User: The target is signal recognition particle 19 kDa protein from Methanopyri: MAETPTVKLKGKDRIVVWPAYFDADRSRSEGRKVPKRLAVRNPRLTELRHIAEKLGLNPKVQRDKRYPKRWWDDKGRLIVDKVESKRKTLLMIAEKLKERRES
The starting binder is a nanobody: QVQLVESGGGLVQAGGSLRLSCAASGFTVSDHSMYWYRQAPGKEREWVAAIAWENGYTRYADSVKGRFTISRDNAKNTVYLQMNSLKPEDTAVYYCNVNMAGPYGEDIYYWGQGTQVTVSA
Where does it sit?

Expert: Its CDR1 and CDR2 loops meet the target around Glu53 to Asn58, with CDR2 also reaching Asp81 and Lys96. CDR3 lies by target Arg49, Pro59 to Val61, Trp71 and Trp72. Numbering is sequential along each chain, not an antibody scheme. All structures and effects on binding here are computed, not measured.

User: What does the binder mutation Glu54→Tyr do?

Expert: The modelled interface deteriorates sharply. This CDR2 glutamate forms a salt bridge with target Lys96 and rests against Lys54, so losing its charge probably matters. The mutant has no reliable pose to inspect.

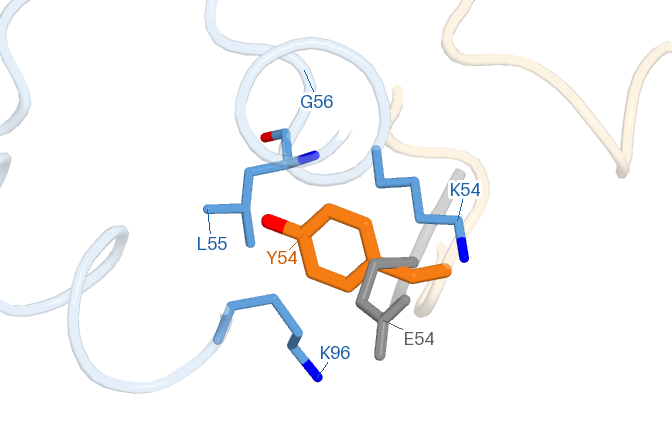
Glu54→Tyr overlaid on the earlier pose near target Lys54 and Lys96, with the old side chain gray, the new one orange and target residues blue. Throughout, dashed lines are the polar contacts of just the one model drawn; the text goes by what most predictions agree on, which may be fewer bonds.

User: And Ala101→Leu, in CDR3?

Expert: It ranks worse. Leucine presses against target Arg49, which alanine only grazes, but neighboring binder Met100 loses its backbone hydrogen bond to that arginine. The extra bulk may disturb the loop.

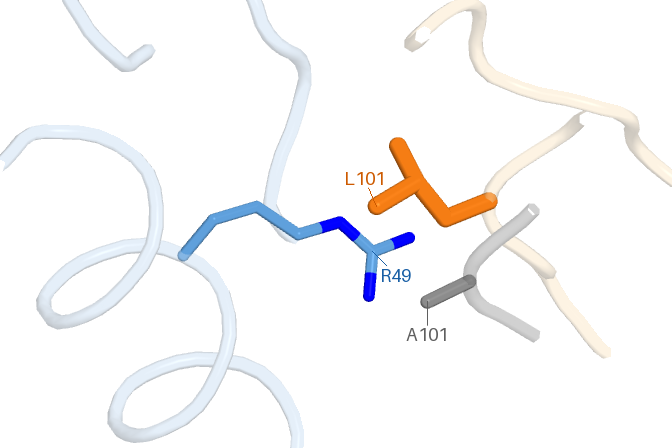
Ala101→Leu beside target Arg49.

User: What about Gly105→Leu + Asp107→Ser?

Expert: This CDR3 pair is computed to be favorable and becomes the working design. Where glycine hardly touches the target, leucine nestles against Leu45, Thr46, Arg49 and Val61, and its backbone hydrogen-bonds to Arg49. Serine trades aspartate's Arg49 salt bridge and Lys60 and Val61 contacts for hydrogen bonds to Arg49 and the Pro59 backbone. Burying nonpolar surface plausibly helps, though the mutations' shares cannot be separated.

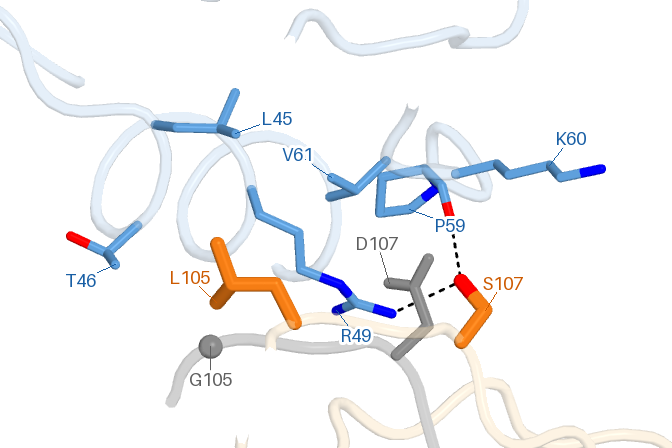
Gly105→Leu + Asp107→Ser among target Leu45, Thr46, Arg49, Pro59 and Val61.

User: How does Tyr35→Asp + Tyr104→Trp fare?

Expert: It ranks far worse, with no dependable pose. In the working design, Tyr35 of CDR1 covers target Gly56 and Asn58 and hydrogen-bonds to the Asn58 backbone, while the backbone of Tyr104 in CDR3 bonds to target Arg63. Either mutation could be responsible.

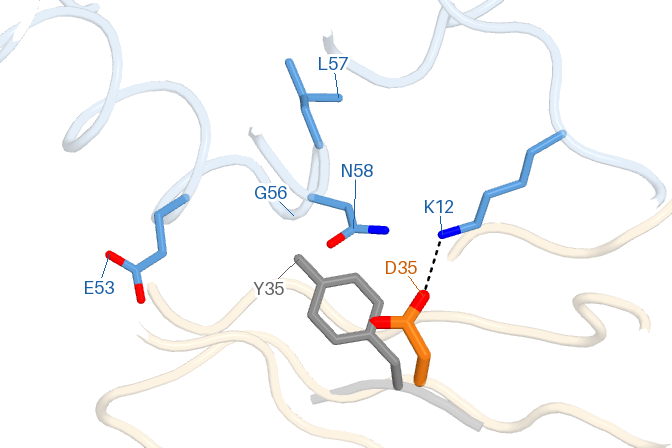
Tyr35→Asp near target Gly56, Leu57 and Asn58.

User: What happens with Trp53→Ser, in CDR2?

Expert: The modelled interface improves, and this mutant is the new working design. Serine gives up tryptophan's packing against target His50, Glu53 and Lys54, but keeps the backbone-to-backbone bond with Lys54 and adds a side-chain hydrogen bond to that backbone. Binder Asp31 also gains a backbone bond to Lys54, and framework Tyr37 and Arg45 reach target Leu9 and Val7. A smaller residue may let the binder settle closer.

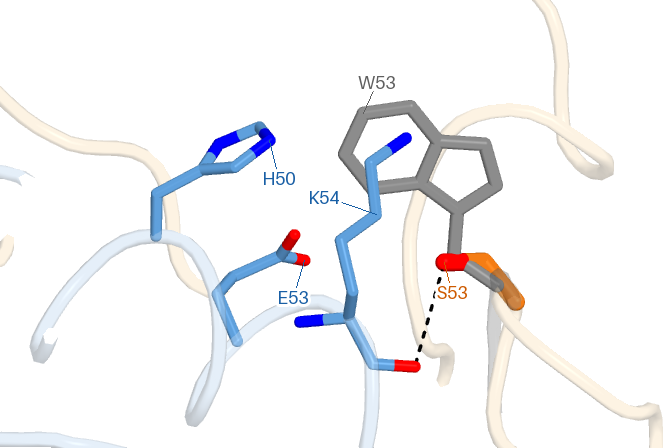
Trp53→Ser beside target His50, Glu53 and Lys54.

User: And Asn99→Tyr + Leu105→Tyr?

Expert: The pair is computed to be strongly unfavorable, and no trustworthy pose emerges. It removes both the leucine's packing and the hydrogen bonds from Asn99 in CDR3 to target Arg49, Asn58 and the Pro59 backbone. Either ring might be too large.

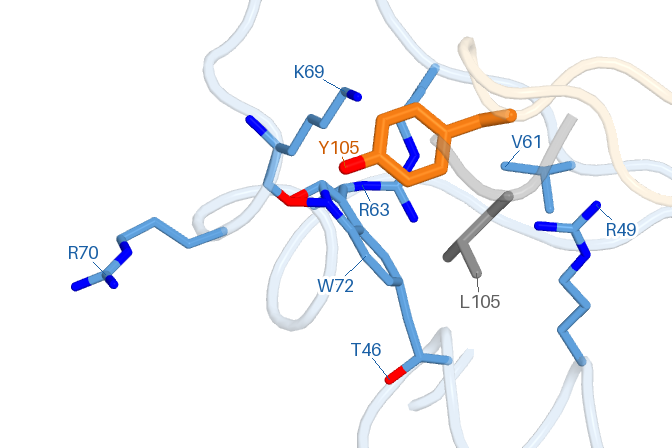
Leu105→Tyr near target Thr46, Arg49, Val61 and Arg63.

User: What does Leu105→Asp do?

Expert: This mutant ranks worse. Aspartate gains a hydrogen bond to target Thr46 and a salt bridge with Arg63, but loses the packing against Leu45, Arg49 and Val61. Nonpolar contact appears to be worth more here than a charge pair.

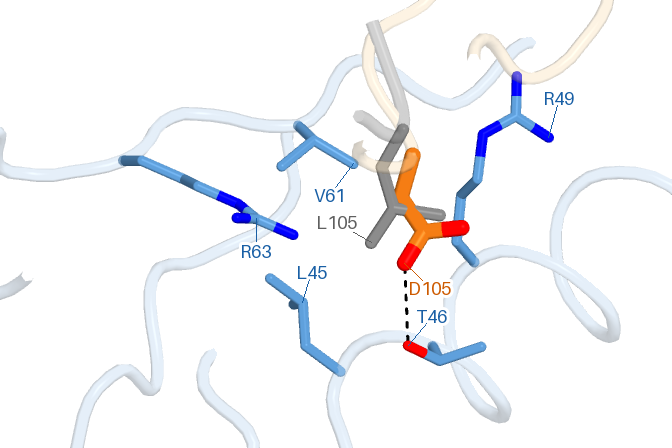
Leu105→Asp among target Leu45, Thr46, Val61 and Arg63.

User: What about Asp31→Thr + Leu105→Arg?

Expert: The modelled interface deteriorates. Threonine in CDR1 preserves the backbone bond to target Lys54. Arginine lies against target Thr46 and Trp71, abandoning Leu45, Arg49 and Val61. That makes position 105 the likelier cause, although it is not isolated.

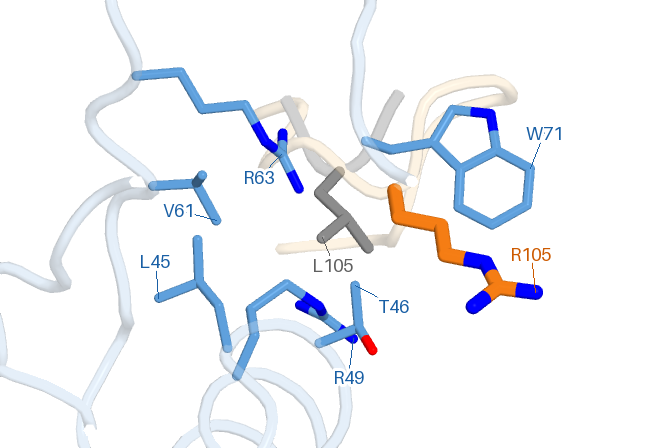
Leu105→Arg near target Thr46, Arg49 and Trp71.

User: How does Tyr35→Trp + Tyr110→Arg compare?

Expert: It is computed to be unfavorable. Tryptophan still covers target Gly56 and Asn58 but lacks tyrosine's hydrogen bond, and binder Tyr37 loses its own bond to Asn58. In CDR3, Tyr110 only brushes target Ala2, and arginine finds no lasting contact. The missing Asn58 bonds are a plausible explanation.

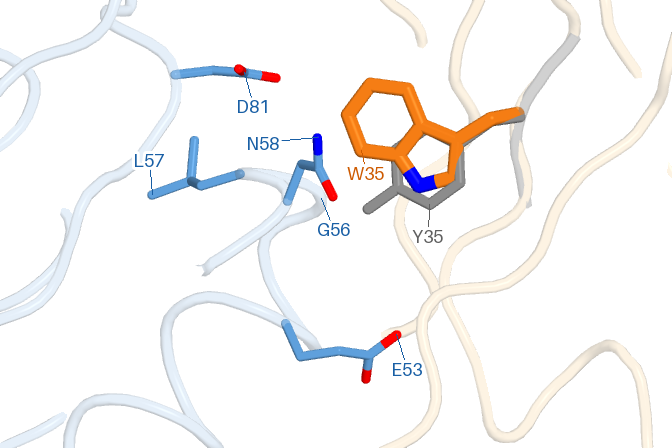
Tyr35→Trp beside target Gly56 and Asn58.

User: And Tyr35→Arg + Ser53→Tyr?

Expert: The mutant ranks much worse. Arginine forms a salt bridge with target Glu53 but loses the Gly56 contact and the Asn58 backbone bond. Tyrosine leans on target Glu53 and Lys54 without either of serine's hydrogen bonds. Both sets of losses could contribute.

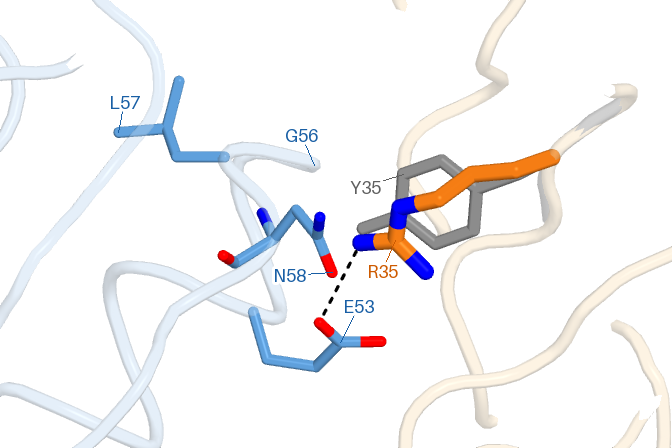
Tyr35→Arg near target Glu53, Gly56 and Asn58.

User: What does Ile108→Val do?

Expert: The ranking is essentially unchanged, so the working design keeps isoleucine. This CDR3 residue scarcely reaches target Glu3, and valine makes no persistent contact, so little seems to be at stake.

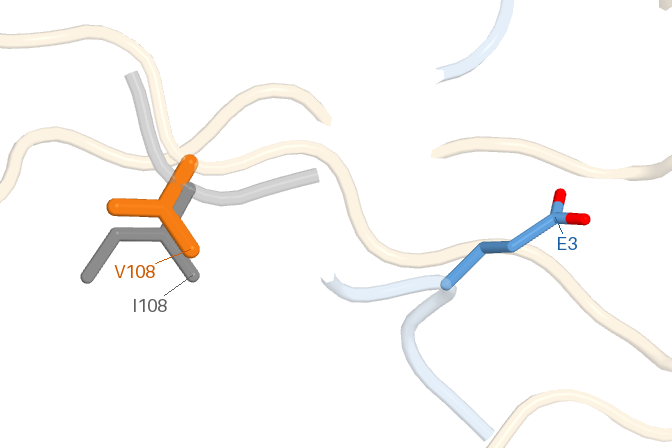
Ile108→Val near target Glu3.

User: What happens with Ser53→Tyr + Ala101→Trp?

Expert: The modelled interface deteriorates greatly. Tryptophan extends alanine's contact with target Arg49 to Pro59 and Val61, but binder Asn99 loses its bond to Asn58. Tyrosine again forfeits serine's bonds to target Lys54. Added bulk seems to cost hydrogen bonds, though neither mutation can be singled out.

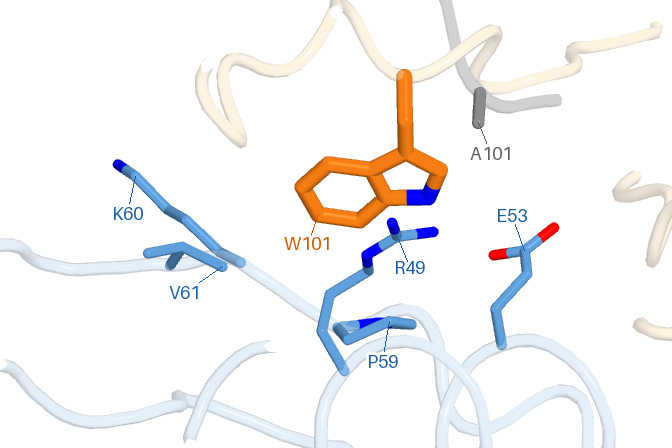
Ala101→Trp beside target Arg49, Pro59 and Val61.

User: And Arg59→Asn, in CDR2?

Expert: That is computed to be unfavorable. Arginine forms a salt bridge with target Asp81 and hydrogen-bonds to the Gly56 backbone. The shorter, neutral asparagine does neither, merely skimming target Lys12, Lys82 and Val83. New contacts elsewhere apparently fail to compensate.

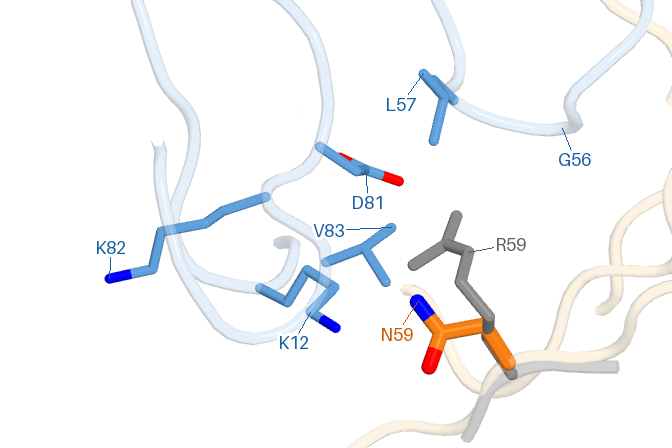
Arg59→Asn near target Gly56, Asp81 and Val83.

User: How does His32→Ile fare?

Expert: It ranks about level and is not carried forward. This CDR1 isoleucine packs against target Glu53, which histidine hardly reaches, while binder Tyr109 loses its hydrogen bond to Asn58. The two changes may cancel.

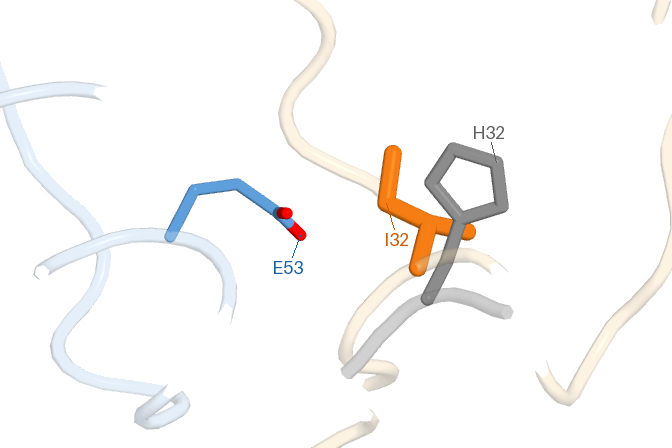
His32→Ile beside target Glu53.

User: What about Asn99→Arg?

Expert: This mutation is computed to be very unfavorable. Arginine still bonds to target Asn58 but loses the links to Arg49 and Pro59, and binder Leu105 and Ser107 also lose contacts with those two, respectively. A long, positive side chain probably fits poorly beside Arg49.

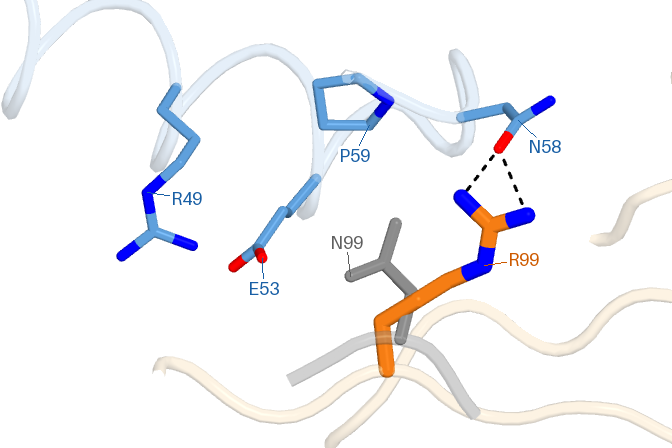
Asn99→Arg among target Arg49, Asn58 and Pro59.

User: And Ser53→Ile?

Expert: The modelled interface deteriorates. Isoleucine retains the backbone pairing with target Lys54 and packs against it, but has no hydroxyl for the second hydrogen bond. Binder Asp31 loses its Lys54 bond too. As with the aromatic residues, packing seems a poor substitute for serine's small polar group.

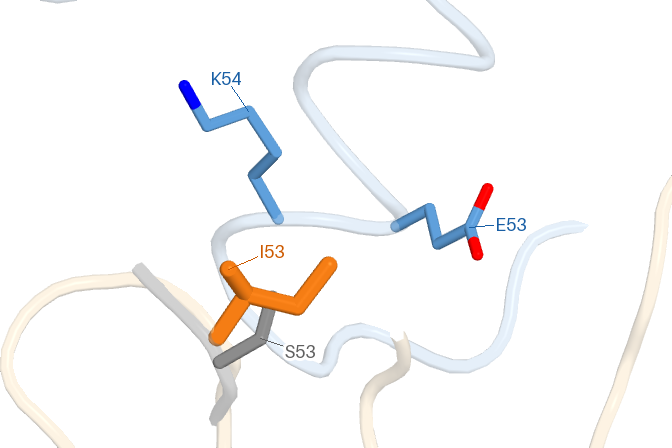
Ser53→Ile beside target Glu53 and Lys54.

User: What does Tyr109→Trp do?

Expert: It ranks worse. This CDR3 position exchanges a hydrogen bond to target Asn58 for packing against Val7, and binder Tyr37 loses contact with target Leu9. His32→Ile drops the same Asn58 bond without a penalty, so that loss may not be the whole explanation.

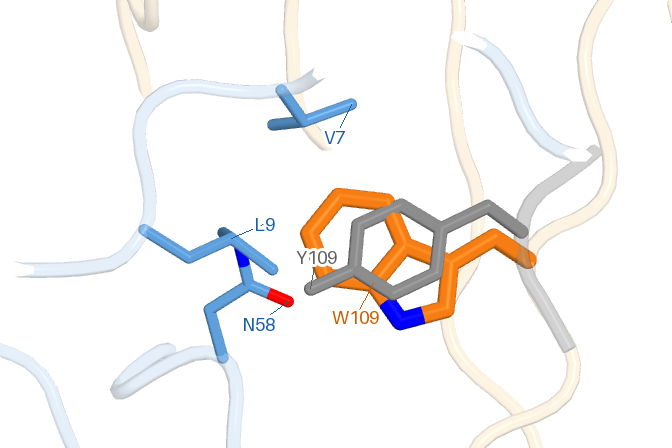
Tyr109→Trp near target Val7, Leu9 and Asn58.

User: Which design is best overall?

Expert: The one carrying Trp53→Ser + Gly105→Leu + Asp107→Ser ranks far better than the start, and its interface is predicted with confidence. Its sequence is: QVQLVESGGGLVQAGGSLRLSCAASGFTVSDHSMYWYRQAPGKEREWVAAIASENGYTRYADSVKGRFTISRDNAKNTVYLQMNSLKPEDTAVYYCNVNMAGPYLESIYYWGQGTQVTVSA

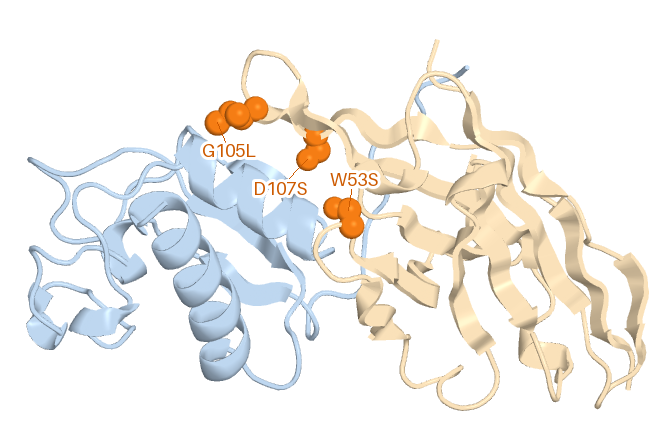
The final complex, with the target pale blue, the binder pale orange and side chains that differ from the start as orange spheres.

User: What does this target want from a binder?

Expert: In CDR3, the predictions favor leucine at 105 against target Leu45, Thr46, Arg49 and Val61, accompanied by serine at 107. They also favor a compact, polar asparagine at 99 linking target Arg49, Asn58 and Pro59, and a small residue at 101.

In CDR2, they favor serine at 53 bonding to the target's Lys54 backbone, glutamate at 54 facing Lys96, and arginine at 59 facing Asp81. Binder tyrosines at 35 and 109 appear well suited to hydrogen bonding with target Asn58, though 35 is only ever changed alongside another position. Binder positions 32 and 108 tolerate the mutations tried.

The predictions argue against bulk at 53, 99 or 101, charge at 105, and removing the salt bridges at 54 and 59. Extra packing or a new charge pair often ranks worse when it displaces existing hydrogen bonds or nonpolar contacts.